# Mutating a nanobody against a VOC domain-containing protein

The target was a VOC domain-containing protein: MELGAFSVSLTVKDINKSKAFYENLGFQSFGGDPEQHWLIMKNGSCVIGLFQGMFEQNILTFNPGWNQEAENMDWFTDVRDLQKQLKEKGIKILSEADEAGEGPESFTIEDPDGNPILIDQHR

The starting nanobody, numbered sequentially along its chain: QVQLVESGGGLVQAGGSLRLSCAASGSTSSVFLYGWYRQAPGKERELVAAILNKIGETYYADSVKGRFTISRDNAKNTVYLQMNSLKPEDTAVYYCAALSLSYNKQYWGQGTQVTVSS

Computed backbone of the complex, before any changes:
Amino acid sequence: MELGAFSVSLTVKDINKSKAFYENLGFQSFGGDPEQHWLIMKNGSCVIGLFQGMFEQNILTFNPGWNQEAENMDWFTDVRDLQKQLKEKGIKILSEADEAGEGPESFTIEDPDGNPILIDQHR
Amino acid sequence: QVQLVESGGGLVQAGGSLRLSCAASGSTSSVFLYGWYRQAPGKERELVAAILNKIGETYYADSVKGRFTISRDNAKNTVYLQMNSLKPEDTAVYYCAALSLSYNKQYWGQGTQVTVSS
Repeated sequence: MELGAFSVSLTVKDINKSKAFYENLGFQSFGGDPEQHWLIMKNGSCVIGLFQGMFEQNILTFNPGWNQEAENMDWFTDVRDLQKQLKEKGIKILSEADEAGEGPESFTIEDPDGNPILIDQHR
Repeated sequence: QVQLVESGGGLVQAGGSLRLSCAASGSTSSVFLYGWYRQAPGKERELVAAILNKIGETYYADSVKGRFTISRDNAKNTVYLQMNSLKPEDTAVYYCAALSLSYNKQYWGQGTQVTVSS
């Protein structure tokens, strides 16, 4: 099972302070706008999102159909098929993707410790 | 594209209540979170409340905690801001926003005026 690109969406208190911290770790801005209180940063294949004052729990995020460069892959498992496969394995889907249609959609799950996981297809 | 239309603003006395609505349309499945922002005269636009689209977790600025409640009606694709115990300091234009990571963009409504008289 391939889930696509991986990132962690981090809740932060001061996005400019956090941006500077991760820049010292070799991260560079990749998307977003810190004046709008959100920023996507990369260091090689490592991707993080910084979100100031928008949620309290950090979120593990997977993007079906994207590689770590946010480029479309030629082959991938659609998010709706991933949802079906996880249901067959007995994993509870907390907020379901609409199984009709194609293109962008998402669903959420939690690990056994309640850590939120977002499966978020952008294509 | 995501389109947002706010409604529900108006004039209210201090201590009163208003409920703002934000009707969302278009590519709403791409939205990571919805937010209500406000901008008072001479001030920067500030995030007041947010709700994660799929996860449903809510977040509030300290200045409104306990007085404002953000919620969502999935069937109507509508986000609400219930504003209670209003103060003159809450006077501002309120904007609905949708953050889409897919489009690397934040979408904005046109805003609705809330005026709280003392």

All structures and effects on binding were computed rather than measured, and may be mistaken.

## The hydrophobic centre

The first candidate put tyrosine in place of the binder's Leu52, which lay against target Phe55, and glutamate in place of Leu99, which touched target Trp38 and Phe51. Predicted affinity fell sharply. The model found no reliable binding orientation. Burying a charge against aromatic rings is probably costly, though the tyrosine may have contributed.

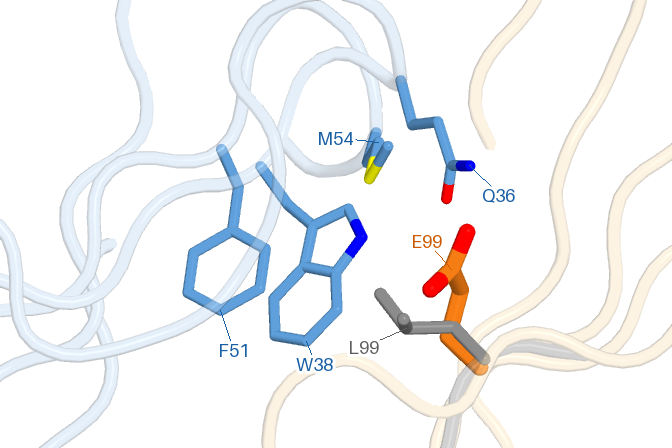
Glutamate in place of Leu99, laid onto the earlier pose near Trp38 and Phe51, with the old side chain gray, the new one orange and target residues blue. These views use one predicted model apiece and draw its polar contacts as dashes; the text goes by what most predictions agree on, which may be fewer bonds.

Next came glycine in place of Leu99 and tryptophan in place of Phe32, which nestled among the target's Phe51, Phe55, Ile59 and Leu118. This candidate ranked far worse than the starting design, still the working design. Its placement was uncertain; glycine may have left a cavity, or tryptophan overfilled one.

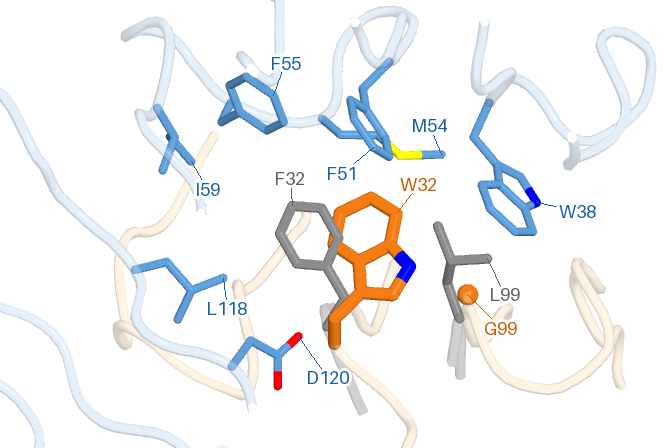
Tryptophan in place of Phe32 and glycine in place of Leu99, with target Trp38, Phe51, Phe55 and Leu118.

## CDR2 and the neighbouring aromatic patch

The binder's Glu57 touched target Phe55 and Glu56 and hydrogen-bonded to the latter's backbone, despite the two nearby negative charges. Isoleucine in its place was expected to reduce affinity. No convincing complex emerged, suggesting that the hydrogen bond was worth more than relief from repulsion.

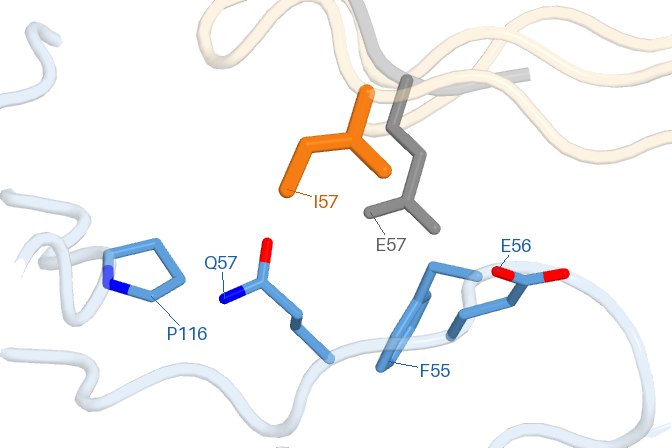
Isoleucine in place of Glu57, beside target Phe55 and Glu56.

Another candidate had tyrosine in place of Lys54, which made a salt bridge to target Glu105 and hydrogen bonds to the backbone at Ser95, Glu96 and Ser106. It scored below the working design and could not be placed reliably. A neutral ring presumably could not replace the flexible, charged lysine.

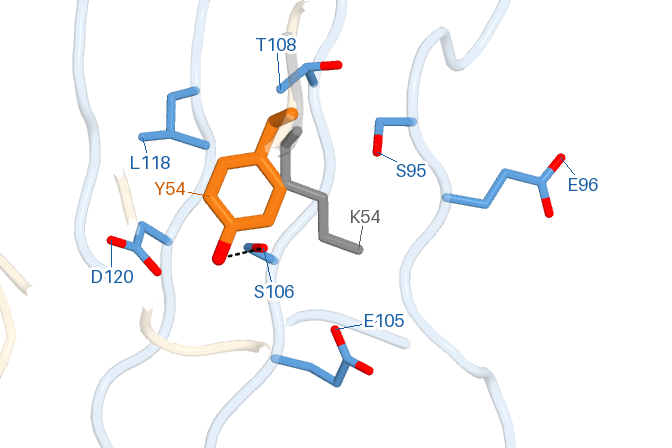
Tyrosine in place of Lys54, among target Ser95, Glu96, Glu105 and Ser106.

Leucine was tried in place of Ile55, which rested on the target's Ile59 and Thr108. Predicted affinity was essentially unchanged, and the mutation was not kept. Leucine retained both contacts and reached target Pro116, so this spot seemed to accept either isomer.

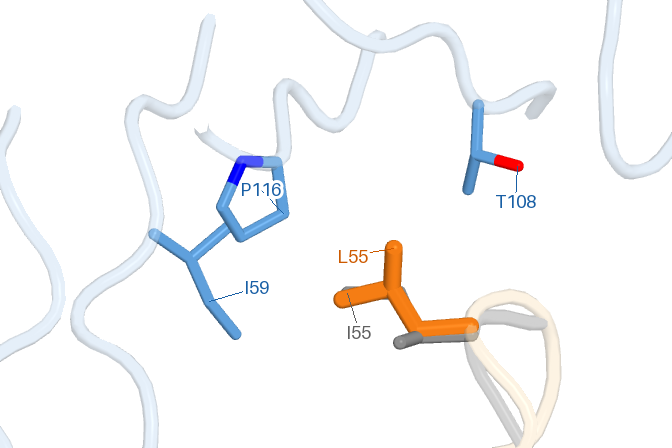
Leucine in place of Ile55, with target Ile59, Thr108 and Pro116.

Arginine in place of Leu99 changed the CDR3 contact with target Trp38 and Phe51. By the model, this candidate was far less likely to bind, and its orientation was unresolved. Arginine can stack on aromatic rings, but this site apparently preferred a compact, uncharged side chain.

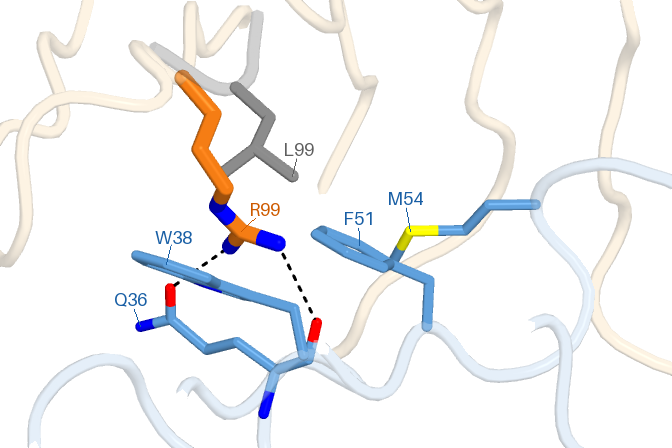
Arginine in place of Leu99, near target Trp38 and Phe51.

With methionine in place of Leu52, the neighbour of target Phe55, the nanobody ranked worse. Methionine still touched Phe55 and added target Ile59, so the contacts did not explain the decline.

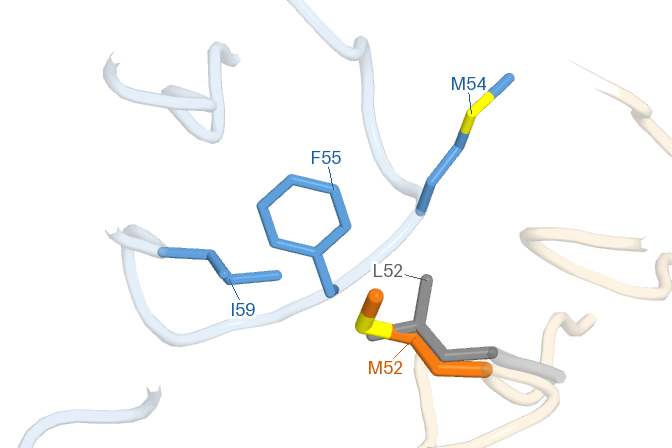
Methionine in place of Leu52, beside target Phe55 and Ile59.

Asparagine in place of Lys54 altered the residue paired with target Glu105. Predicted affinity fell. Hydrogen bonds to target Ser95 and Ser106 remained, but the salt bridge and the bond to Glu96 disappeared, and the binder's Glu57 lost its packing. As with tyrosine, lysine's charge and reach were probably missed.

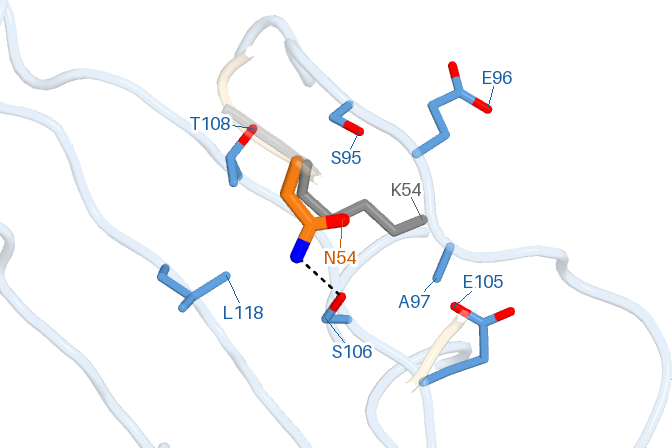
Asparagine in place of Lys54, with target Ser95, Glu105 and Ser106.

## CDR1 and CDR2 around Pro104 and Phe55

One candidate combined phenylalanine in place of Ser29, which hydrogen-bonded to the backbone of target Pro104, with asparagine in place of Leu33, which touched target Met54. It scored far below the working design, with no dependable arrangement of the chains. Losing either the hydrogen bond or the hydrophobic contact could have been responsible.

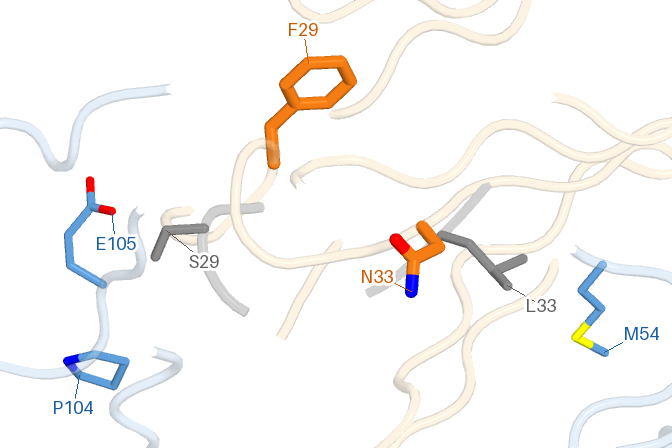
Phenylalanine in place of Ser29 and asparagine in place of Leu33, laid onto the earlier pose near target Met54 and Pro104.

Proline in place of Leu52, again facing target Phe55, was expected to reduce affinity. The binding geometry was uncertain. Proline is shorter and constrains the backbone, so it probably could not reproduce leucine's fit.

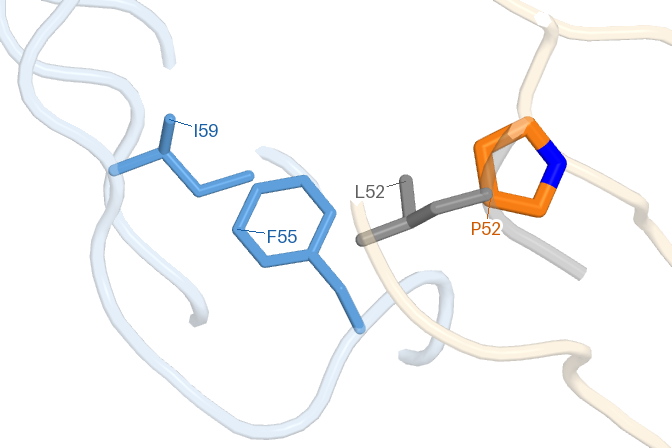
Proline in place of Leu52, with target Phe55 and Ile59.

Serine in place of Ile55, the contact with target Ile59 and Thr108, came together with isoleucine in place of Glu57, the hydrogen-bond partner of target Glu56. The pair ranked far worse and yielded no trustworthy complex. Since the drop exceeded that for isoleucine alone, shedding hydrophobic bulk at 55 probably added to the cost.

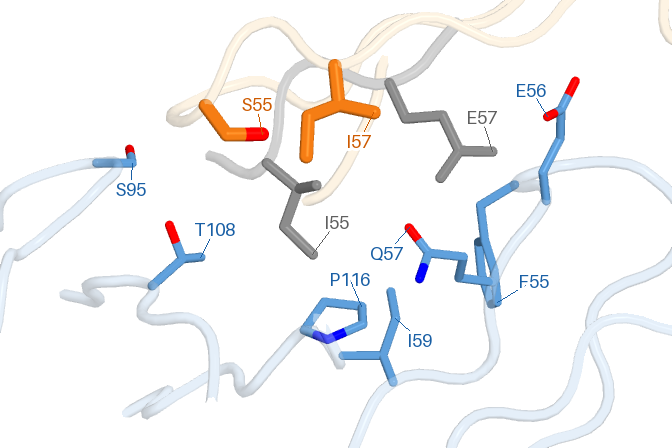
Serine in place of Ile55 and isoleucine in place of Glu57, near target Glu56, Ile59 and Thr108.

The next candidate carried tryptophan in place of Leu52, by target Phe55, and threonine in place of Ser102, which touched and hydrogen-bonded to target His122. Predicted affinity declined, and the model could not settle on an orientation. Tryptophan may have been too bulky, but the two effects could not be separated.

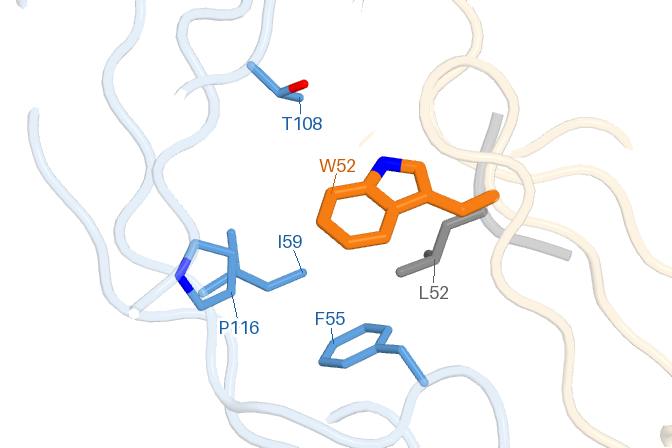
Tryptophan in place of Leu52, near target Phe55 and Ile59.

## The rim at CDR1 and CDR3

Lysine in place of Ser29 changed the side chain bonded to the backbone of target Pro104. This candidate scored above the working design and replaced it. Lys29 lay against Pro104 and formed a salt bridge with target Glu105, which probably outweighed the lost hydrogen bonds, both Ser29's and that from binder Ser102 to target His122.

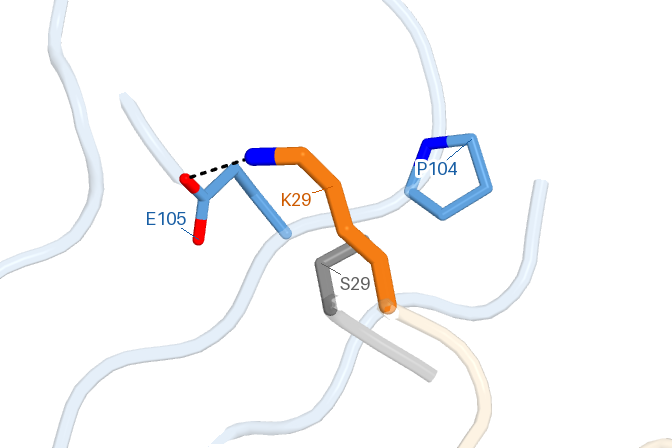
Lysine in place of Ser29, beside target Pro104 and Glu105.

Asparagine then went in place of Ser100, which only grazed target Trp38, and leucine in place of Asn104, which touched target Gly31 and hydrogen-bonded to the Gly32 backbone. Predicted affinity rose, and both mutations were carried forward. Asn100 made no lasting contact, whereas Leu104 settled against target Phe30 and Trp38. That hydrophobic packing was a plausible explanation, though neither mutation was tested alone.

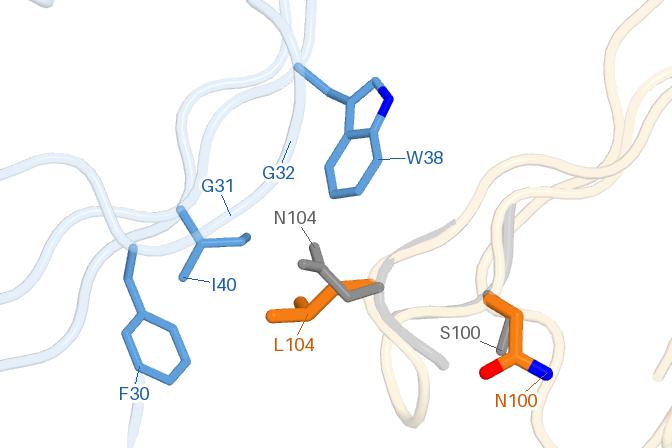
Asparagine in place of Ser100 and leucine in place of Asn104, with target Phe30, Gly31, Gly32 and Trp38.

Alanine was tried in place of Ser102, which by now simply leaned on target His122. The mutation was expected to enhance affinity and joined the working design. Alanine kept the contact, while the binder's Ser30 gained packing and a hydrogen bond with His122. Removing an underused hydroxyl may have let the histidine find another partner.

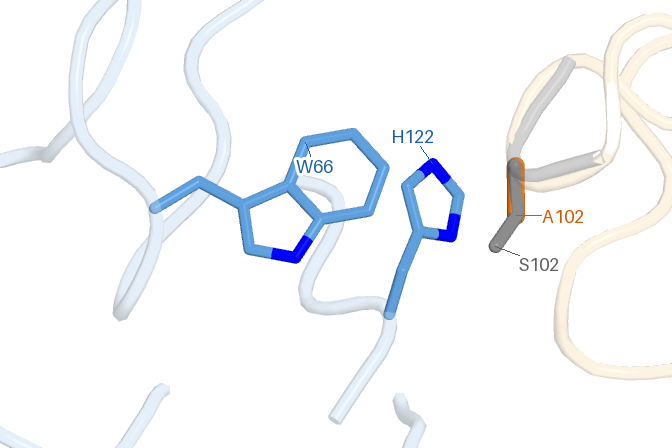
Alanine in place of Ser102, with target Trp66 and His122.

## Around Phe55 and Ile59

Phenylalanine went in place of Leu52, which now touched both Phe55 and Ile59 of the target. The candidate ranked far worse. The ring kept both partners, but binder Ser30 lost target His122, Lys29 lost its packing on target Glu105, and binder Tyr37 and Trp108 met target Gln36. The bulkier side chain may have shifted the whole nanobody.

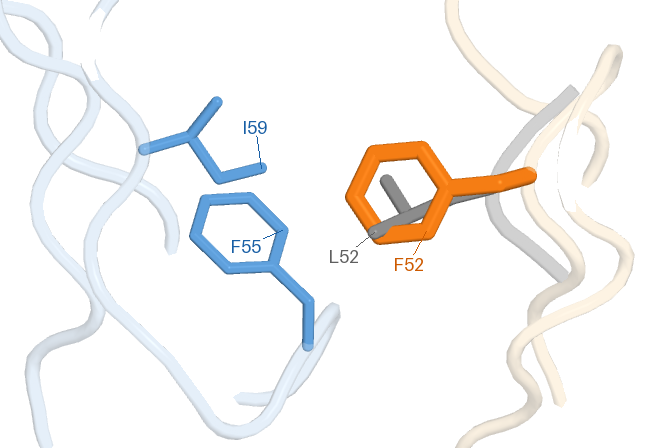
Phenylalanine in place of Leu52, against target Phe55 and Ile59.

Glutamate in place of Ser30, the partner of target His122, was combined with valine in place of Phe32, which sat among target Phe51, Phe55, Ile59 and Leu118. By the model, binding became much less likely. Glu30 touched target Pro104 instead of His122, and Val32 merely brushed target Asp120. An emptied hydrophobic pocket was a likely cause, although the lost histidine bond could also have mattered.

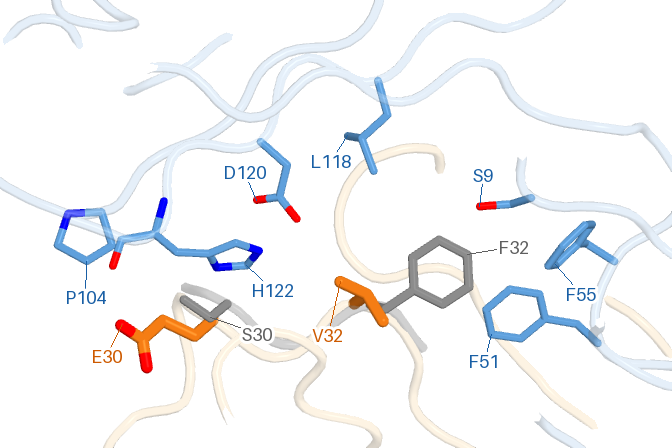
Glutamate in place of Ser30 and valine in place of Phe32, with target Phe51, Phe55, Pro104, Asp120 and His122.

## What the target wants from a binder

The best design carried Lys29, Asn100, Ala102 and Leu104. It ranked far better than the start and had a confidently predicted interface.

Its sequence was: QVQLVESGGGLVQAGGSLRLSCAASGSTKSVFLYGWYRQAPGKERELVAAILNKIGETYYADSVKGRFTISRDNAKNTVYLQMNSLKPEDTAVYYCAALNLAYLKQYWGQGTQVTVSS

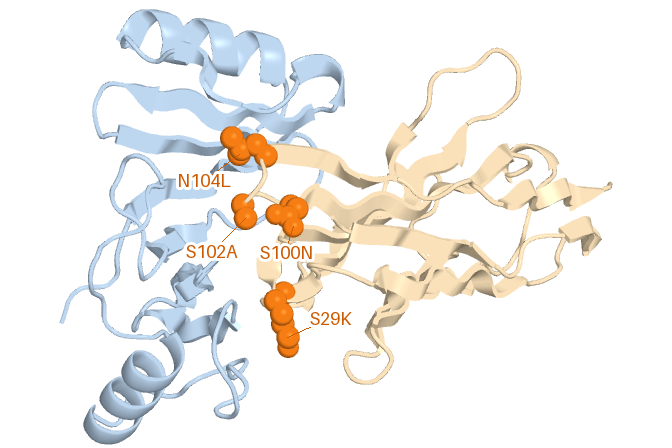
The final complex, with the target pale blue, the binder pale orange and the mutated side chains as orange spheres.

The predictions favor a closely fitted hydrophobic centre. On the binder, that means Phe32 among the target's Phe51, Phe55, Ile59 and Leu118, Leu52 against Phe55 and Ile59, and leucines at 99, 101 and 104 around target Trp38. Position 55 accepts isoleucine or leucine. Leu33, Leu47 and Tyr59 cover target Met54, though none was varied alone.

At the rim, the predictions favor lysines at binder positions 29 and 54 facing target Glu105, Glu57 bonded to the target's Glu56 backbone, and small side chains, Ser30 and Ala102, beside target His122.

They argue against replacing Leu52, even with another hydrophobic residue, putting charge at 99, or removing the charge at 54 or the hydrogen bond at 57. Resizing Phe32 also looks unfavorable, although it was only tested alongside other mutations.